# Tuning a nanobody against a deer UPAR/Ly6 domain-containing protein

Target sequence: MILLPIVLMTLECFQCYRVNASGVCESRGGTCQTKENQQCFLRKIYEGGKLSYGHQGCSQLCIPMKLFNLNITVEYKCCQDSPLCNKF

Starting nanobody, numbered sequentially like the target: DVQLQESGGGSVQAGGSLTLSCTASGLSSNFYSMGWYRQAPGKERELIATIYFNGIKQYKDSVQGRFIITRDNTGDNTKSTVTLQMNRLKPEDTAVYYCNTQDLLYFEQTWGQGTRVTVSS

Folding the sequences together gives this model.
Amino acid sequence: MILLPIVLMTLECFQCYRVNASGVCESRGGTCQTKENQQCFLRKIYEGGKLSYGHQGCSQLCIPMKLFNLNITVEYKCCQDSPLCNKF
Amino acid sequence: DVQLQESGGGSVQAGGSLTLSCTASGLSSNFYSMGWYRQAPGKERELIATIYFNGIKQYKDSVQGRFIITRDNTGDNTKSTVTLQMNRLKPEDTAVYYCNTQDLLYFEQTWGQGTRVTVSS
Repeated sequence: MILLPIVLMTLECFQCYRVNASGVCESRGGTCQTKENQQCFLRKIYEGGKLSYGHQGCSQLCIPMKLFNLNITVEYKCCQDSPLCNKF
Repeated sequence: DVQLQESGGGSVQAGGSLTLSCTASGLSSNFYSMGWYRQAPGKERELIATIYFNGIKQYKDSVQGRFIITRDNTGDNTKSTVTLQMNRLKPEDTAVYYCNTQDLLYFEQTWGQGTRVTVSS
């Protein structure tokens, strides 16, 4: 008899609609649980080279990257290594 | 307000191809992504392809190599058209396909009304 792993790999992530530059959640704070094919994500918005605010949550197809235009940078991070790994 | 206009669905036999199109208008910033979700009967809606304003693309593994997302980067900066070229279609690709836009600065989404794709064996 072969035992198949039946443990669904879910992960608890920070969820915050708006994290201020000091790392405090200002809106819709809490946690989310990853579904199949999701990771924890962290999005940081830099304005003029300074961290301005961010977003945290659970996301499908998360990919680490930086996006630039003029004086705005959006930085994405993805993680799935531990609970609440997407801390600001 | 962002408005989405979808087109291109229909029926095709397995092994065939279809192209879906989606035009977003009223985009408020240059920081957006557009993507395609699909929902088969009795299943949750799943993200299958995303393209970011800078041209970075990502695909769900089950469509990688068969589906191609592209964006028209010409014209008015308040409009964006993306296409999803779907090749080597399989019966399991049968679903309603939804265009989605996401504003990356304000974390807002807009959904299309859905386009049915049927792949017969």

All structures and outcomes here are computed predictions, not laboratory measurements.

## Mutant 1: N54T

Binder N54, in CDR2, rests against target L67. What happens when threonine takes its place?

Result: The mutant ranks level with the starting design, which remains the incumbent, or best design so far. T54 also meets L67, suggesting that this contact does not need an amide.

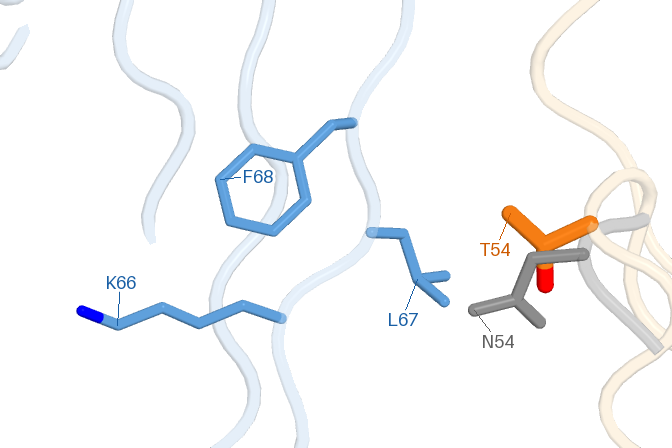
N54T near target K66, L67 and F68, with the old side chain gray, the new one orange and target residues blue. Here and below, any dashes link polar atoms that lie close in one sampled model; a bond that most other predictions lack is treated as absent in the text.

## Mutant 2: N54H + L105V + F107Y

Binder N54 touches target L67. In CDR3, L105 lies against target I45 and I72 and makes a backbone hydrogen bond to target Y53, while F107 contacts target Y17, F41, R43 and H55. How do the three replacements fare together?

Result: The mutant ranks lower, and the model cannot place it reliably. Shortening the leucine or adding a hydroxyl to the ring could disturb packing, but no single replacement can be blamed.

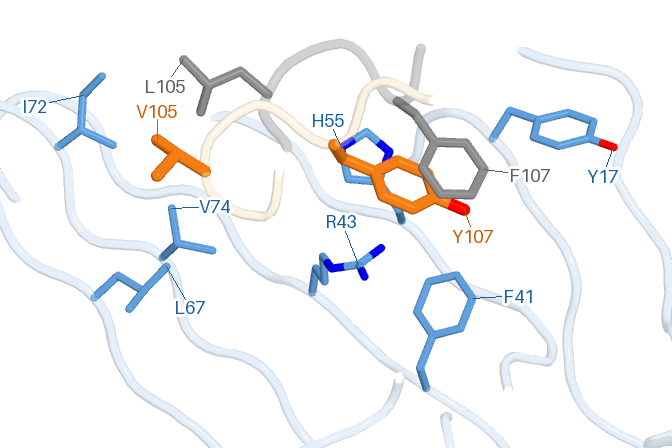
L105V and F107Y, with target Y17, F41, R43, H55 and I72.

## Mutant 3: N30Y

Binder N30, in CDR1, only grazes target N69. What does a large aromatic side chain do here?

Result: The ranking hardly moves, and the incumbent stays. Y30 lies more fully against N69, but this contact, probably at the rim of the interface, seems to be worth little.

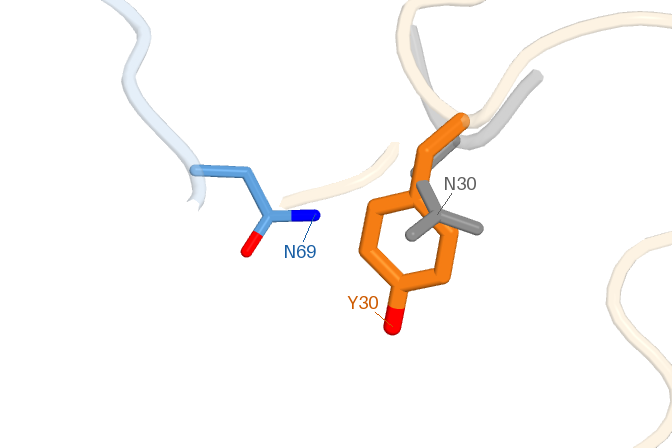
N30Y beside target N69.

## Mutant 4: N54L

Leucine puts a hydrophobic side chain where binder N54 meets target L67. How does it compare?

Result: It ties with the incumbent and is not kept. The nanobody shifts, and L54 finds no lasting partner. Binder T50 and Y52 gain contacts with target L61 and I63, while binder F31 loses target F68, I72 and V74. These gains and losses may cancel.

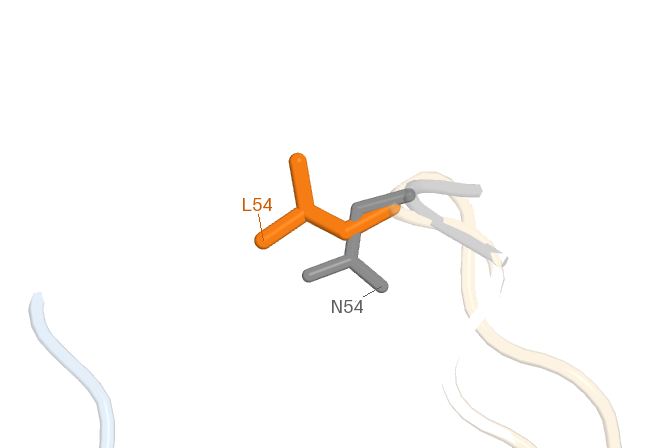
N54L, with the old binder overlaid on the new pose and no target residue near enough to draw.

## Mutant 5: F31Y

Binder F31, in CDR1, nestles among target L67, F68, N69, I72 and V74. What follows from giving its ring a hydroxyl?

Result: The mutant is a better predicted binder and becomes the incumbent. Y31 keeps L67 and hydrogen-bonds to the backbone of F68. The pose moves: CDR2 gains contacts with target L61 and I63, and binder L105 leaves target I45 and Y53. The benefit may come from the new bond, the repositioning or both.

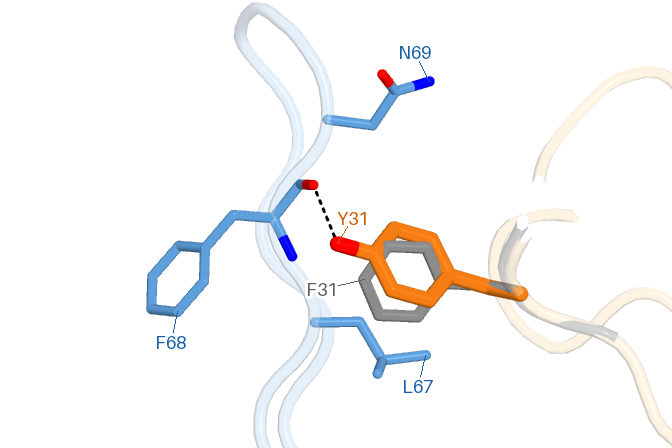
F31Y with target L67, F68 and N69, the old binder overlaid on the new pose.

## Mutant 6: L105A

In the incumbent's pose, binder L105 rests on target N69. What if it is trimmed to alanine?

Result: The mutant ranks far lower, with no dependable pose, and is dropped. That modest contact does not explain so large a fall; the leucine may also support the shape of CDR3.

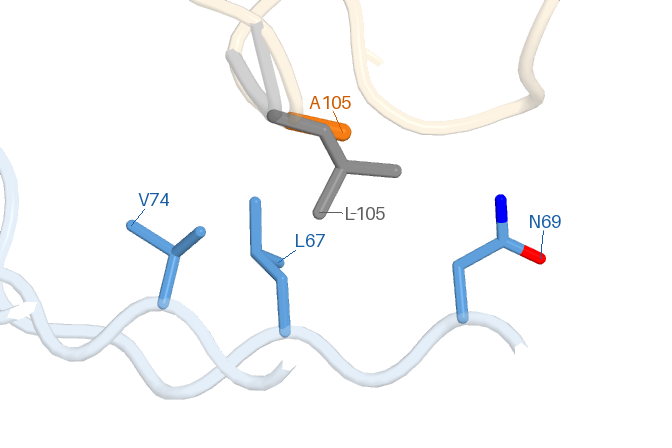
L105A overlaid on the earlier pose, near target L67, N69 and V74.

## Mutant 7: Y52K + L105Y + F107L

Binder Y52 covers target I63 and M65, L105 meets target N69, and F107 now contacts target R43, I45, H55 and V74. What comes of replacing all three?

Result: This is a far poorer predicted binder, with an uncertain placement. Lysine brings a charge to a hydrophobic surface, a plausible cost, though the CDR3 replacements could matter just as much.

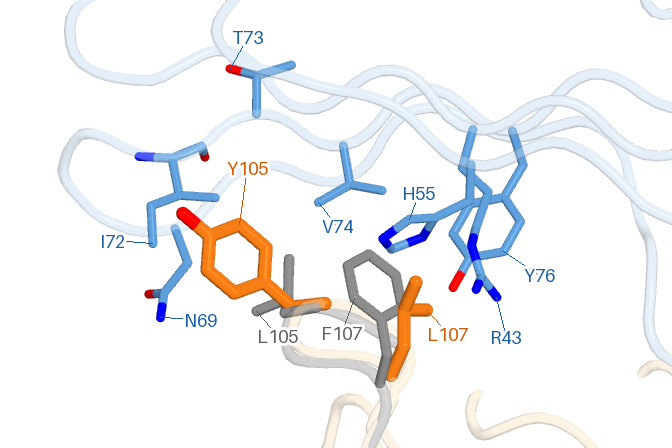
L105Y and F107L overlaid on the earlier pose, with target R43, H55, N69 and V74.

## Mutant 8: T50W + I56Y + L104Y

Binder T50 touches target L61, and I56 touches target I63. Binder L104 lies against target Y76 and bonds to it through the backbone. How does the interface respond to three aromatic replacements?

Result: The ranking is about unchanged, so the incumbent stands. W50 keeps L61, while Y56 has no consistent partner. Y104 retains Y76, reaches target M65, and adds hydrogen bonds with target R43 and L61. Losses elsewhere, including binder Y52's contact with M65, may offset these additions.

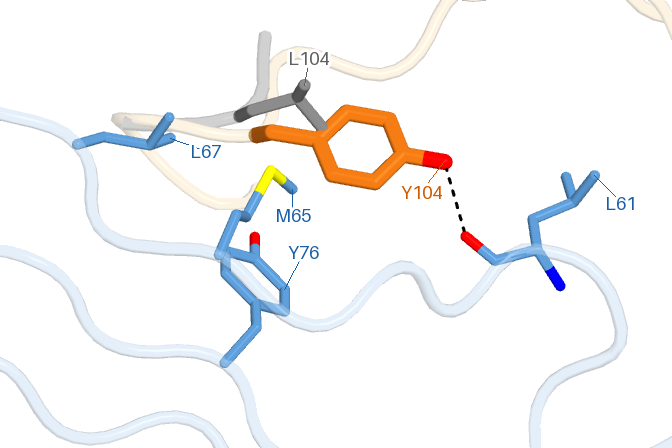
L104Y among target L61, M65, L67 and Y76.

## Mutant 9: F107G

Binder F107 sits against target R43, I45, H55 and V74. What happens without its side chain?

Result: The mutant ranks lower and is set aside. G107 merely brushes R43. The backbones of binder L104 and L105 gain hydrogen bonds to R43, but these apparently cannot make up for the ring's packing in this pose.

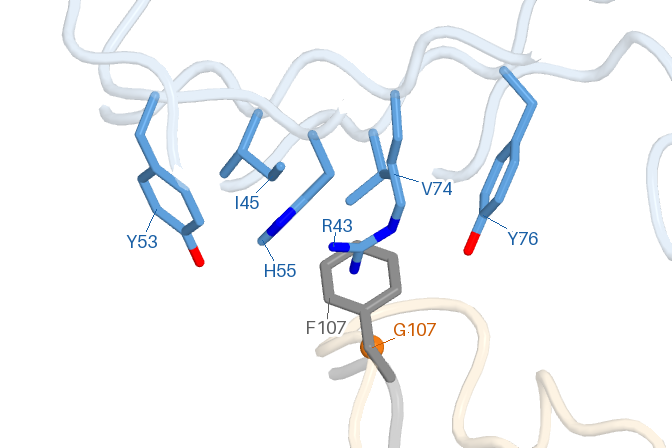
F107G with target R43, I45, H55 and V74.

## Mutant 10: I56M + Q58R + F107T

Binder I56 and Q58 both touch target I63, and Q58 also bonds to the backbone of target Q60. Binder F107 contacts target R43, I45, H55 and V74. Where does this combination rank?

Result: It ranks lower than the incumbent. M56 keeps I63, and R58 lies along L61 and I63 without the bond to Q60. T107 retains only R43. Losing the ring is a likely cost, given the glycine mutant, but its share cannot be separated here.

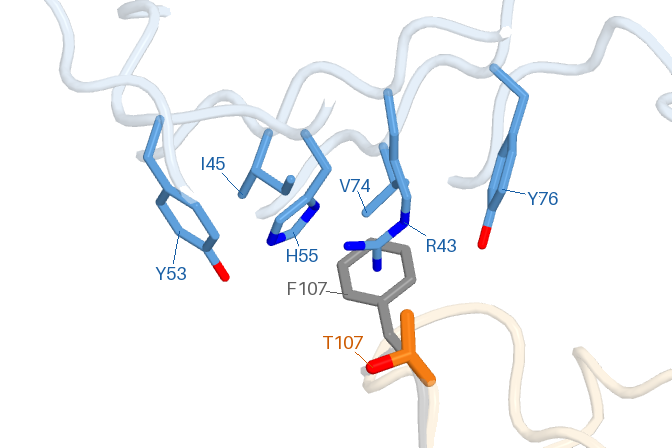
F107T with target R43, I45, H55 and V74.

## Mutant 11: Y31F + S33A + Y106R

Binder Y31 touches target L67 and bonds to the backbone of target F68. Binder S33 has no regular partner, and Y106 skims target N69 and I72. What does restoring phenylalanine do alongside these other replacements?

Result: The mutant ranks higher, and all three replacements pass into the new incumbent. The pose shifts, returning F31 to its original patch and binder L105 to target I45 and Y53. Binder L104 gains a backbone bond to target R43.

A33 makes no stable contact, and R106 only grazes target H55. Yet reversal alone would simply recreate the lower-ranked starting design, so S33A, Y106R or both must contribute. Their contacts do not reveal how.

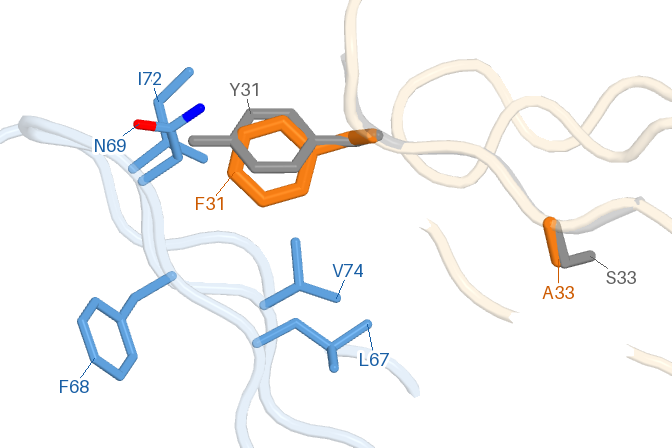
Y31F and S33A with target L67, F68, N69, I72 and V74, the old binder overlaid on the new pose.

## Mutant 12: F107G

Binder F107 now rests on target Y17, F41 and H55. What does glycine do in this setting?

Result: The two designs rank about equally, and the incumbent keeps F107. G107 has only glancing contact with target Y17, R43 and H55. The same replacement was costly earlier, so the ring's value appears to depend on the pose and surrounding sequence.

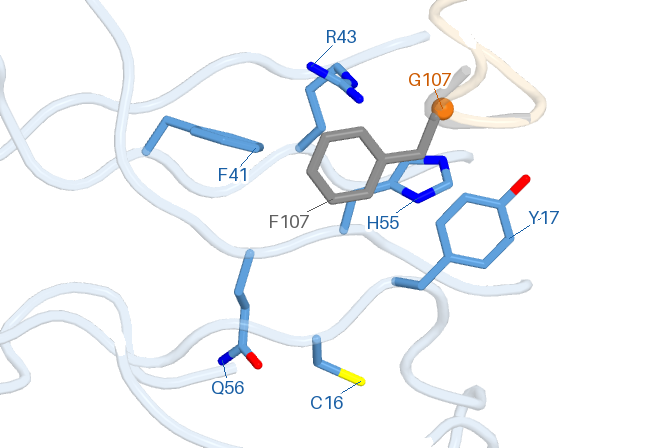
F107G with target Y17, F41, R43 and H55.

## Mutant 13: Y52G

Binder Y52 leans on target M65. How does the design fare with glycine there?

Result: It becomes a far poorer predicted binder, and the mutant is discarded. G52 scarcely reaches target I63, the pose moves, and binder L47 and Q58 lose packing on the target's L61–I63 loop. The ring probably helps seat this whole side of the nanobody.

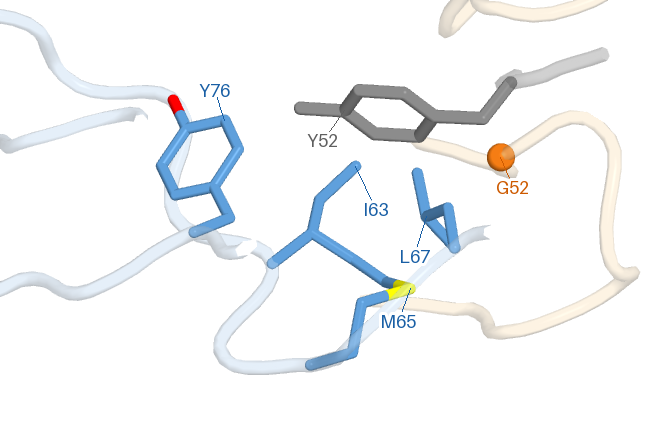
Y52G with target I63, M65, L67 and Y76.

## Mutant 14: L104Y

Binder L104 hydrogen-bonds to target R43 through its backbone. What does tyrosine do as the sole replacement?

Result: The mutant ranks far lower, and no trustworthy pose emerges. Tyrosine was tolerated in mutant 8, but with different companion replacements and a differently posed incumbent. The present arrangement may lack room for its ring.

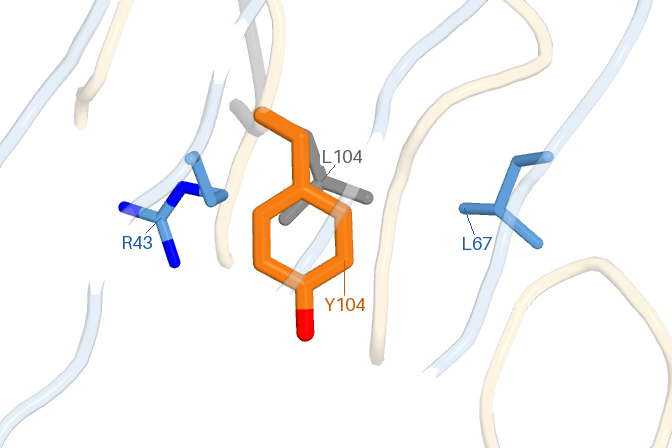
L104Y near target R43 and L67.

## Mutant 15: L104N

Asparagine is close to leucine in size, but polar. How does it serve at binder L104, whose backbone bonds to target R43?

Result: The predicted binding is much poorer, so leucine stays. N104 preserves the backbone bond, lies against target R43 and Y76, and even hydrogen-bonds to Y76. These contacts do not explain the drop. Burying a polar amide may cost more than its new bond returns.

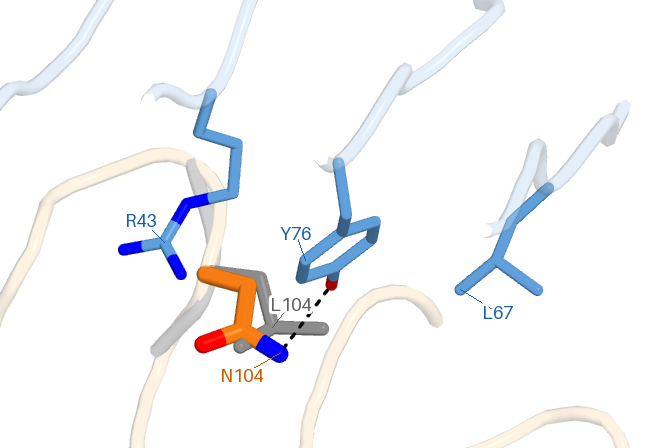
L104N with target R43, L67 and Y76.

## Mutant 16: Y52F

Binder Y52 contacts target M65. What happens if it keeps the ring and loses the hydroxyl?

Result: The mutant ranks higher and takes over as incumbent. F52 settles against target L61 and I63. Binder T50 gains L61, and framework residues Y37 and R45 engage target Q60, although the salt bridge from binder E44 to target K35 is lost. A wholly nonpolar ring probably suits this hydrophobic loop better.

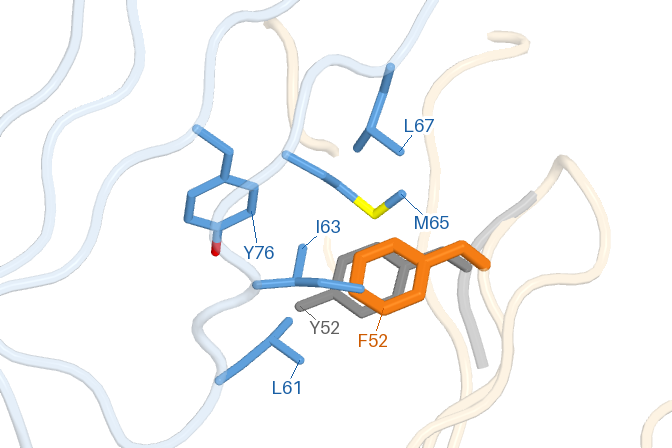
Y52F with target L61, I63, M65, L67 and Y76.

## Mutant 17: F53Y

Next door, binder F53 rests on target L67. What does adding a hydroxyl do here?

Result: The mutant is a poorer predicted binder and is not retained. Its tyrosine holds no steady contact, and binder F52 loses target L61. The hydroxyl may favor a more solvent-exposed position, drawing the ring away from L67.

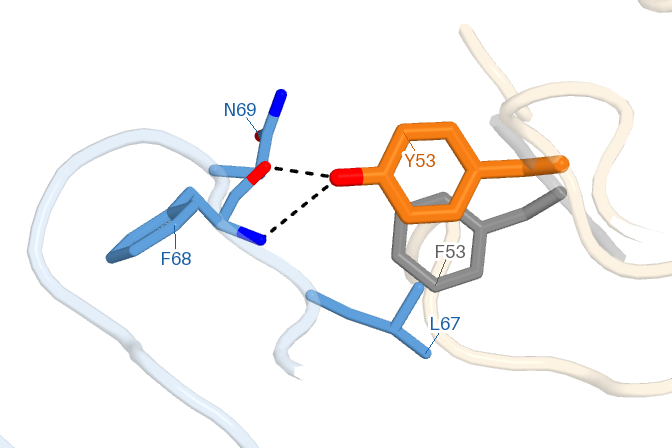
F53Y near target L67, F68 and N69.

## What the predictions favor

The best design is mutant 16, which carries S33A + Y52F + Y106R relative to the start. It ranks far higher than the starting nanobody, and its interface is modelled with confidence.

Final sequence: DVQLQESGGGSVQAGGSLTLSCTASGLSSNFYAMGWYRQAPGKERELIATIFFNGIKQYKDSVQGRFIITRDNTGDNTKSTVTLQMNRLKPEDTAVYYCNTQDLLRFEQTWGQGTRVTVSS

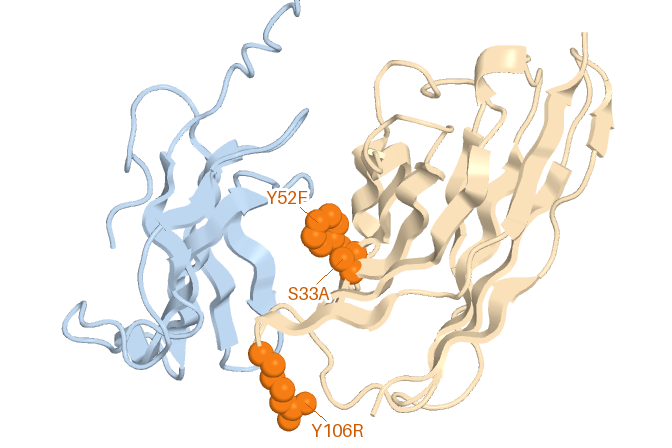
The final complex, with the target pale blue, the binder pale orange and side chains that differ from the start as orange spheres.

The predictions favor nonpolar rings along the target's hydrophobic stretch: binder F52 on L61 and I63, binder F53 on L67, and binder F31 on L67, F68, I72 and V74. Tyrosine at 31 is also workable, in a different pose. Beside this stretch, the nanobody's framework contacts target Q60.

In CDR3, leucine is favored at both 104 and 105. These residues make backbone hydrogen bonds with target R43, Y53 and H55, while L105 also covers target I45 and I72. Binder F107 lies on target C16, Y17, F41 and H55, but the need for its ring varies with context. A33 and R106 are best kept together, since their effects were never separated. Binder positions 30 and 54 appear more forgiving.

The replacements to avoid are glycine at binder position 52, tyrosine at 53, alanine at 105 and, in this pose, tyrosine or asparagine at 104. Extra hydrogen bonds do not reliably improve predicted binding to this target, which seems to reward well-fitted hydrophobic side chains more.